# Substitutions in a helical minibinder against a DUF7660 protein

A glutamate ended the target chain, placing negative charge beside a tyrosine at the edge of a largely acidic site. The target was a bacterial DUF7660 domain-containing protein, possibly a single domain of it, and the binder was a 75-residue minibinder.

Target sequence: MSNQLISKLENVKTRADLSEFVSALLNDLEGNNAEWENASLSDFLEAMSSWIEDMDGYYKNQGKPFSEDQPWKLFADILYASKIYE

Starting binder sequence: MTEKEYLYEKIKRLLKQIAFWKRLVKEAFSVVKELAAAGASPEAIDDADDLWQALARIHRRKQAVYQRALRKYLS

Predicted structure:
Amino acid sequence: MSNQLISKLENVKTRADLSEFVSALLNDLEGNNAEWENASLSDFLEAMSSWIEDMDGYYKNQGKPFSEDQPWKLFADILYASKIYE
Amino acid sequence: MTEKEYLYEKIKRLLKQIAFWKRLVKEAFSVVKELAAAGASPEAIDDADDLWQALARIHRRKQAVYQRALRKYLS
């Protein structure tokens, strides 16, 4: 389940890809709940806000590129981080 | 797992993360100092300072998340 979720995340390019990813994320919440650090809506939204604020520092620290021209991938990355970011 | 047990485990993880980010902040600050002492370009020093500040923000926010989790745990 989580390998498939990460693989799908890495391949998000289009609007349709994002929609499929969000569906996969929902299935992961239902079928793999114990792996979610942020399973309630309030915890998920708090994590999302936090990641959006912190993510530039994470990317800079790791020397990773940060894509500003890929909005569907960016949003998918934020959603995935919201599952686990604490 | 009960809510208290969940929060306790989360608090333990947060404390480890806080220690990790504190080390990264200290290391990033040391790089700024080393570059300044070596007479590095203003651009190199500014880049190192930006990283140091970004990591300091993450560290501070982790402390805030920890405090919220602790308040829930003790309530």
């Amino acid at each position: 389940m989580s390998n498939q979720l990460i693989s799908k995340l890495e391949n998000v390019k289009t609007r349709a890809d994002l929609s499929e990813f969000v569906s996969a994320l929902l299935n992961d919440l239902e079928g793999n709940n114990a792996e979610w650090e942020n399973a309630s809506l309030s915890d998920f939204l708090e994590a999302m806000s936090s990641w959006i604020e912190d993510m530039d520092g994470y990317y800079k620290n790791q020397g990773k590129p940060f894509s500003e021209d890929q909005p569907w991938k960016l949003f998918a990355d934020i959603l995935y981080a919201s599952k686990i970011y604490e | 797992m009960t809510e208290k047990e969940y929060l306790y485990e989360k608090i333990k993880r947060l404390l480890k993360q806080i220690a990790f980010w504190k080390r990264l902040v200290k290391e990033a600050f040391s790089v700024v100092k080393e570059l300044a002492a070596a007479g590095a370009s203003p651009e190199a020093i500014d880049d190192a300072d930006d990283l140091w500040q970004a990591l300091a923000r993450i560290h501070r926010r982790k402390q805030a998340v920890y405090q919220r989790a602790l308040r829930k745990y003790l309530s």

All structures and effects on binding were computed by prediction, and none was measured.

In the starting model, binder helix 2 lay against the target helix carrying S50, E53, D54, G57, Y58, K60 and N61. Binder helix 1 reached the target's loop residues E37 and E86 and rested its W21 on target Y58. Each mutant was made from, and compared with, the parent sequence, meaning the best design at that point.

## The acidic loops and the middle of the target helix

The mutant with R to H at position 13 was predicted to lose much of the parent's binding strength. On binder helix 1, R13 had formed salt bridges with target E37 and E86. The mutant could not be placed reliably, but histidine, shorter and mostly neutral, was probably unable to span the two carboxylates.

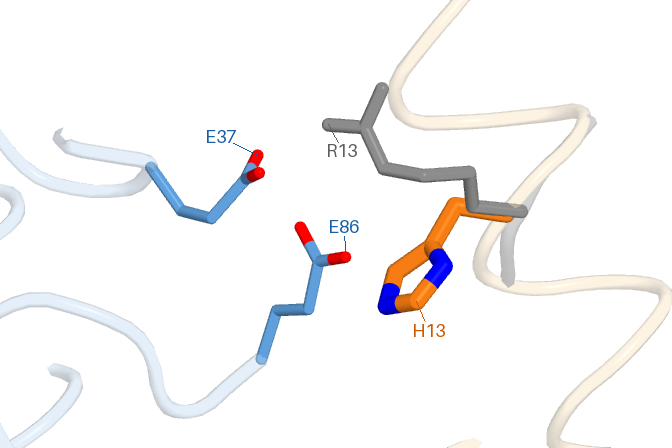
R to H at position 13, overlaid on the parent's pose, with the old side chain in gray, the new one in orange and target E37 and E86 in blue. Only one of the repeated predictions is pictured each time, with dashes for its possible hydrogen bonds; the description keeps to bonds found in a majority of the models.

For R to Y at position 13 with I to K at position 58, the result was far poorer predicted binding. On binder helix 2, I58 had packed against target D54, G57 and Y58. No dependable complex emerged, and either the charge removed at position 13 or the charge added at this packing site could have been responsible.

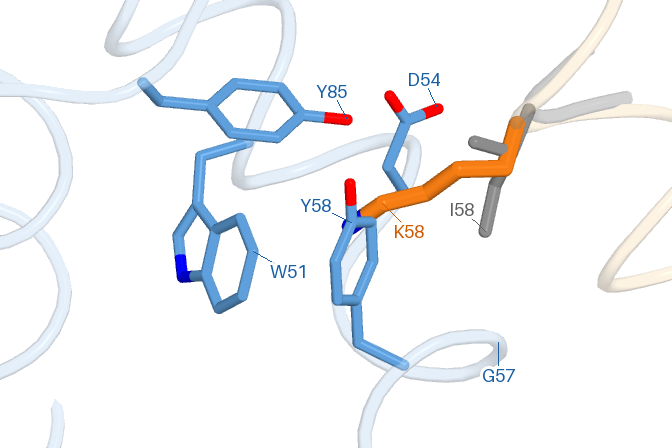
I to K at position 58, overlaid on the parent's pose near target D54, G57 and Y58.

Taken together, I to L at position 58 and R to H at position 61 appeared to disfavor modelled binding strongly. Binder R61, also on helix 2, had lain against target S50 and E53 and paired its charge with target D54. The new arrangement was uncertain, and the likely loss of that pairing could not be separated from leucine's different branching.

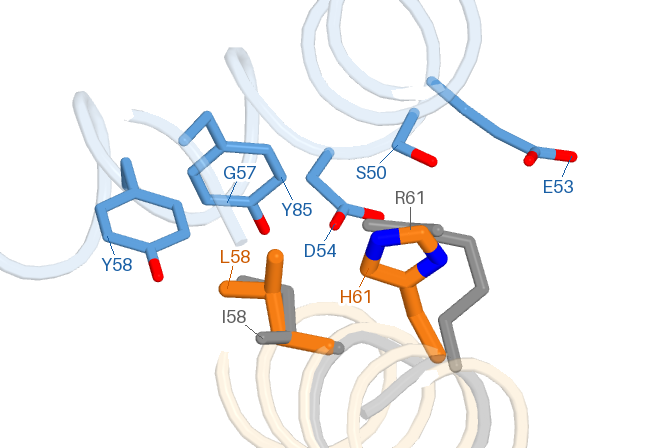
R to H at position 61 and I to L at position 58, overlaid on the parent's pose near target S50, E53, D54 and Y58.

Against R to D at position 61, the parent sequence was predicted to be by far the better binder. Although the mutant's contacts were unresolved, aspartate would put negative charge where arginine had met target E53 and D54, plausibly turning attraction into repulsion.

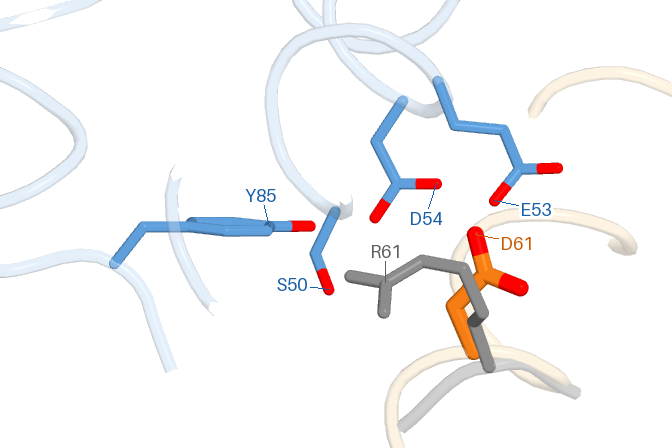
R to D at position 61, overlaid on the parent's pose beside target S50, E53 and D54.

The prediction flagged a large affinity loss for L to D at position 51 with I to L at position 58. On binder helix 2, L51 had rested against target K60 and N61. Aspartate might in principle pair with that lysine, but it gave up nonpolar surface, and no trustworthy pose showed such a pairing. Neither substitution was tested alone.

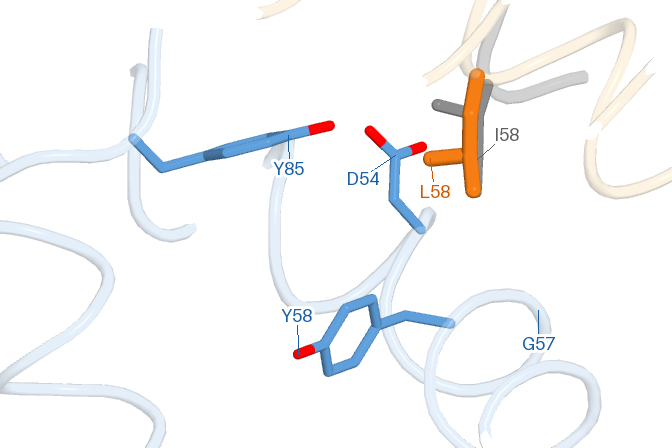
I to L at position 58, with target D54, G57, Y58 and Y85.

With I to V at position 58 and R to P at position 68, computed affinity fell. Binder R68 had formed a salt bridge with target E46, which proline could not maintain, and proline also tends to disrupt helices. Valine offered one carbon fewer toward target Y58. Both explanations remained tentative because the binder's placement was unclear.

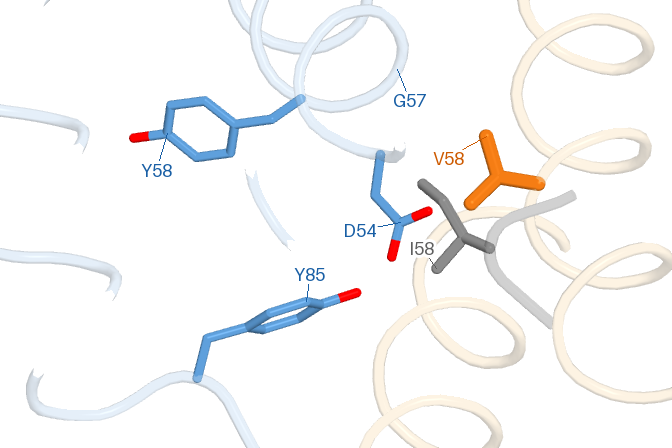
I to V at position 58, with target D54, G57, Y58 and Y85.

The modelled interaction of the single mutant I to K at position 58 was far weaker than the parent's. This substitution alone left the binder without a well-defined pose. Isoleucine's snug fit against target G57 and Y58 probably mattered more than any attraction that lysine could offer target D54.

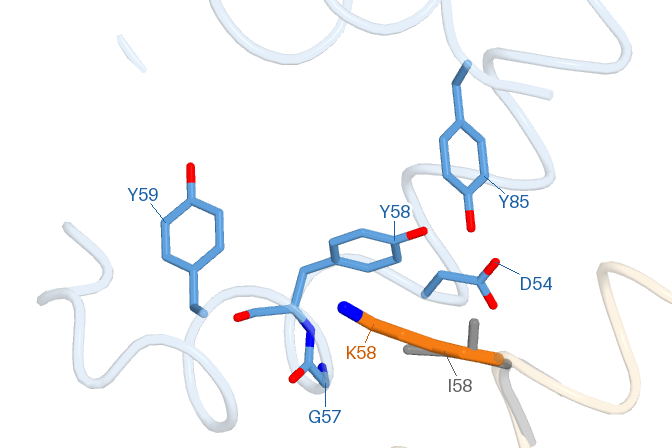
I to K at position 58, overlaid on the parent's pose among target D54, G57, Y58 and Y85.

The outcome for I to T at position 58 with V to K at position 65 was much poorer predicted binding. Binder V65, on helix 2, had only grazed target E86, and the model was too uncertain to show whether lysine reached it. Threonine may have been too polar for the patch around target Y58. The starting design remained the parent sequence.

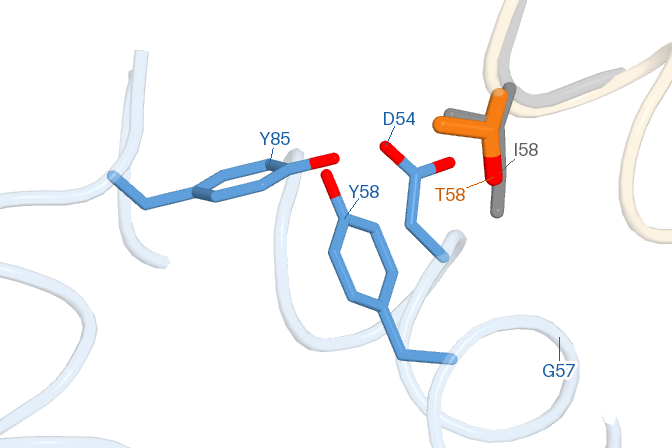
I to T at position 58, overlaid on the parent's pose near target D54, G57 and Y58.

## Binder helix 1 and the center of helix 2

As a pair, Y to R at position 6 and L to A at position 14 appeared to favor predicted binding. Binder Y6 had hydrogen-bonded to the backbone of target E37, a residue that R6 only brushed. Binder L14 had packed against target E86, whereas A14 made no lasting contact.

Elsewhere, binder R61 gained packing against target Y85 and a hydrogen bond to the target's E86 backbone, while binder K62 stopped packing against both residues. Added positive charge or extra room near the target's terminus may have helped, but the contacts did not settle the cause. Both substitutions were carried forward.

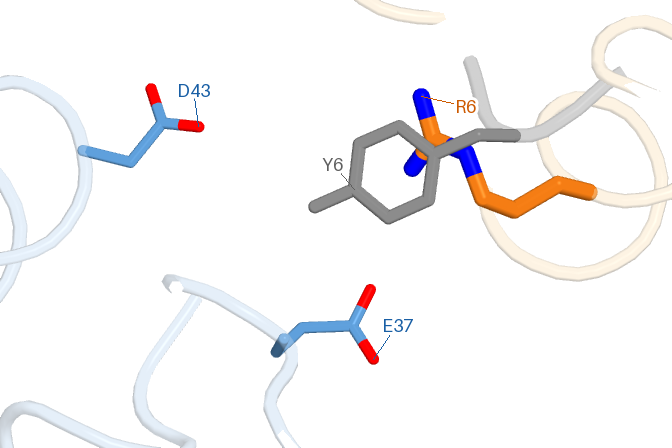
Y to R at position 6, with target E37 and D43.

The new parent sequence was expected to bind far better than its mutant with R to Y at position 61. Binder R61 had packed against target S50, D54 and Y85, with a salt bridge to D54 and hydrogen bonds to Y85 and the E86 backbone. The mutant had no reliable pose, and a rigid, neutral ring presumably could not reproduce this network.

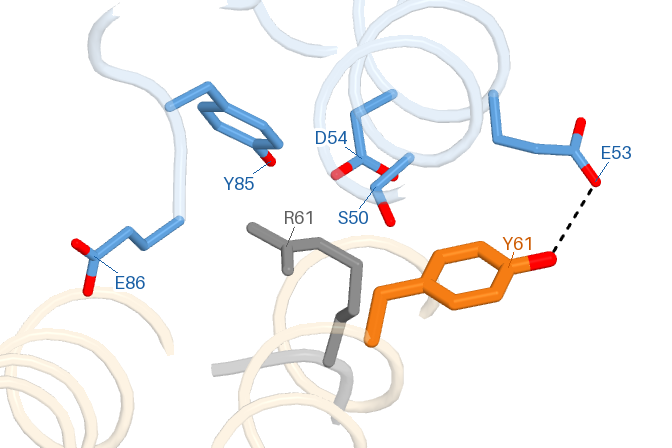
R to Y at position 61, with target S50, E53, D54, Y85 and E86.

R to Y at position 13 with A to Q at position 54 was flagged for a large loss of computed affinity. Binder R13 had still bridged target E37 and E86, while binder A54 had lightly touched target G57 and K60. Lost charge pairing or crowding by glutamine could have contributed, but the geometry was too doubtful to distinguish them.

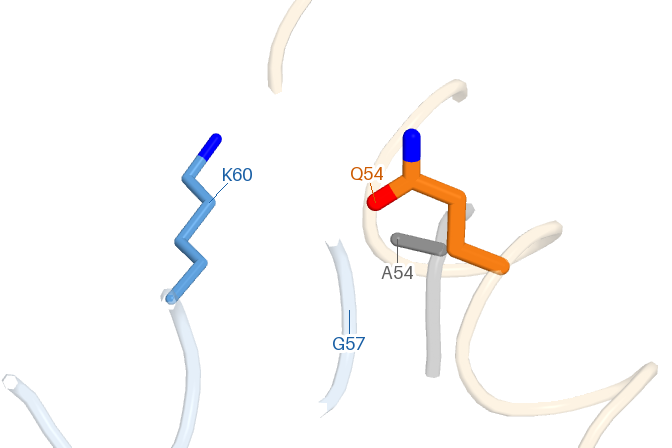
A to Q at position 54, with target G57 and K60.

With R to L at position 61, predicted affinity fell sharply. No convincing complex was obtained. Leucine could supply neither the salt bridge to target D54 nor the hydrogen bonds to target Y85 and E86, suggesting that nonpolar bulk was insufficient here.

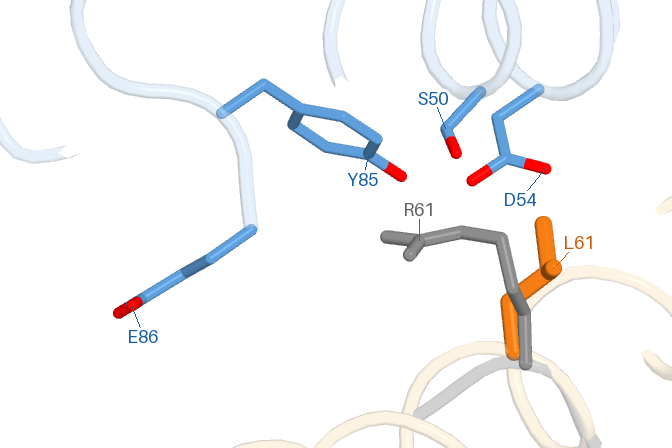
R to L at position 61, overlaid on the parent's pose near target S50, D54, Y85 and E86.

## Along the target helix from S50 to N61

The mutant with L to N at position 55 gained greatly in predicted binding strength over the parent. On binder helix 2, L55 had packed against target N61, and N55 hydrogen-bonded to it instead. An amide was plausibly a better partner for another amide, which needs its polar atoms satisfied.

Binder R57 also gained packing against target E53, and binder R61 formed a salt bridge with E53 while giving up its hydrogen bonds to target Y85 and E86. Some of the benefit may therefore have come from these shifts. The substitution was carried forward.

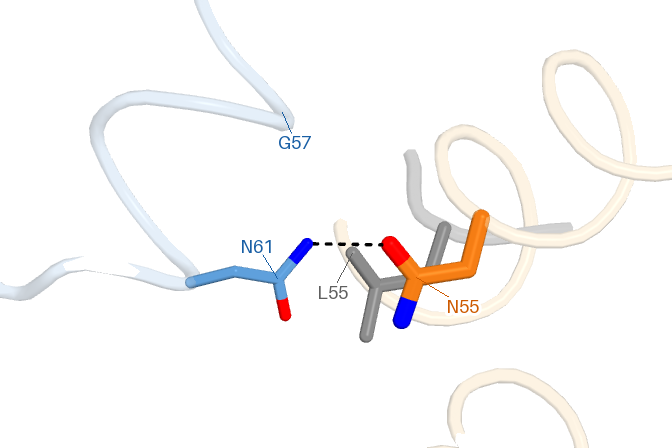
L to N at position 55, with target G57 and N61.

For A to G at position 54, the result was poorer computed binding. Binder A54 had made glancing contact with target G57, and glycine kept no consistent contact. So small a change explained the loss only in part, and glycine's low helix propensity may have added to it.

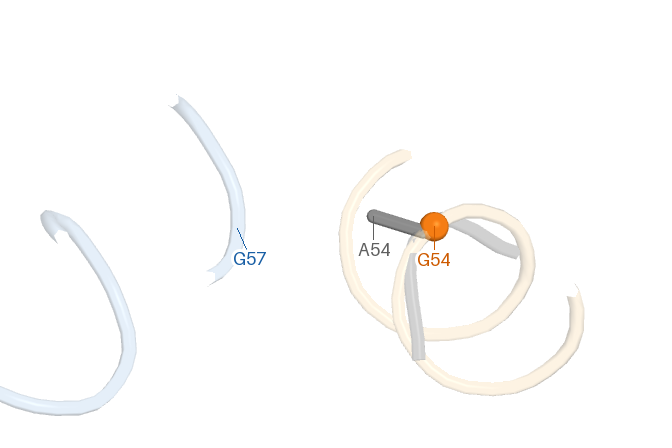
A to G at position 54, with target G57.

Taken on its own, R to Q at position 61 appeared to disfavor modelled binding. Glutamine kept a hydrogen bond to target S50 but lost the salt bridges to target E53 and D54 and the packing against target S50, D54 and Y85. A salt bridge gained between binder R68 and target E46 evidently did not compensate. A neutral amide seemed to fill only part of arginine's role.

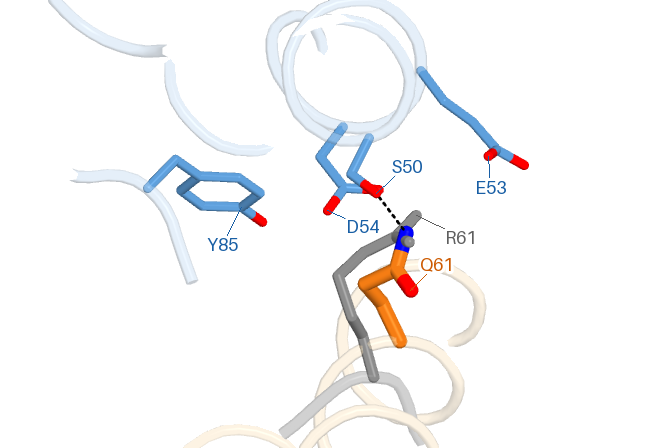
R to Q at position 61, with target S50, E53, D54 and Y85.

Set against L to Y at position 51, the parent sequence was predicted to remain much the better binder. Binder L51 had packed against target K60, whereas tyrosine lay against both K60 and N61 of the target and hydrogen-bonded to the latter. These added contacts did not explain the loss.

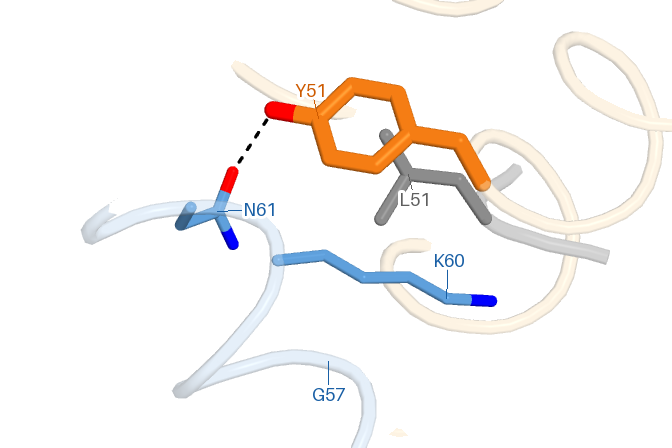
L to Y at position 51, with target G57, K60 and N61.

The prediction signalled a large affinity loss for L to T at position 24 with R to D at position 61. On binder helix 1, L24 had only skimmed target N61, whereas binder R61 had paired with target E53 and D54. The mutant could not be positioned with confidence. Charge reversal was the likelier cause, having fared very poorly alone in the starting design, although a contribution from threonine was not excluded.

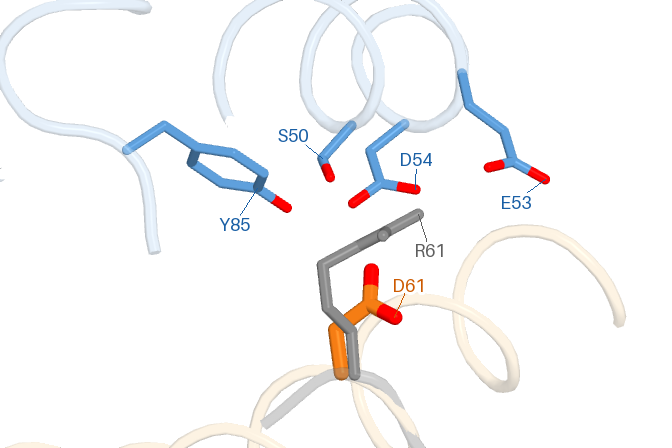
R to D at position 61, overlaid on the parent's pose beside target S50, E53, D54 and Y85.

## The interface as a whole

The best design carried Y to R at position 6, L to A at position 14 and L to N at position 55. It was predicted to bind far better than the starting design, and its interface was modelled with confidence.

Final binder sequence: MTEKERLYEKIKRALKQIAFWKRLVKEAFSVVKELAAAGASPEAIDDADDLWQANARIHRRKQAVYQRALRKYLS

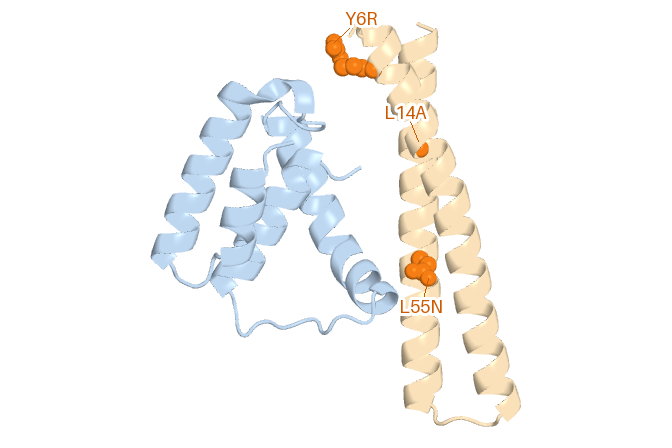
The final complex, with the target in pale blue, the binder in pale orange and the side chains that differ from the start as orange spheres.

The predictions favored long, positively charged side chains facing the target's carboxylates. Binder R61 was the clearest case, engaging target S50, E53, D54 and Y85, and every replacement tried there fared worse. Binder R13 was strongly preferred to histidine and, with binder K10, paired with target E37. Binder R57 and R68 formed salt bridges with target E53 and E86, respectively, and binder K62 and V65 also contacted that terminal glutamate.

Around target Y58, the favored design offered nonpolar packing from binder I58 and W21, although the tryptophan was never varied. Farther along, the predictions preferred asparagine at position 55 to hydrogen-bond with target N61, leucine at position 51 against target K60, and alanine at position 54 opposite target G57. Binder R6 and A14 were supported only as a pair. The changes to avoid, by the same predictions, were loss of arginine at positions 13 or 61, lysine at position 58, glycine at position 54 and tyrosine at position 51.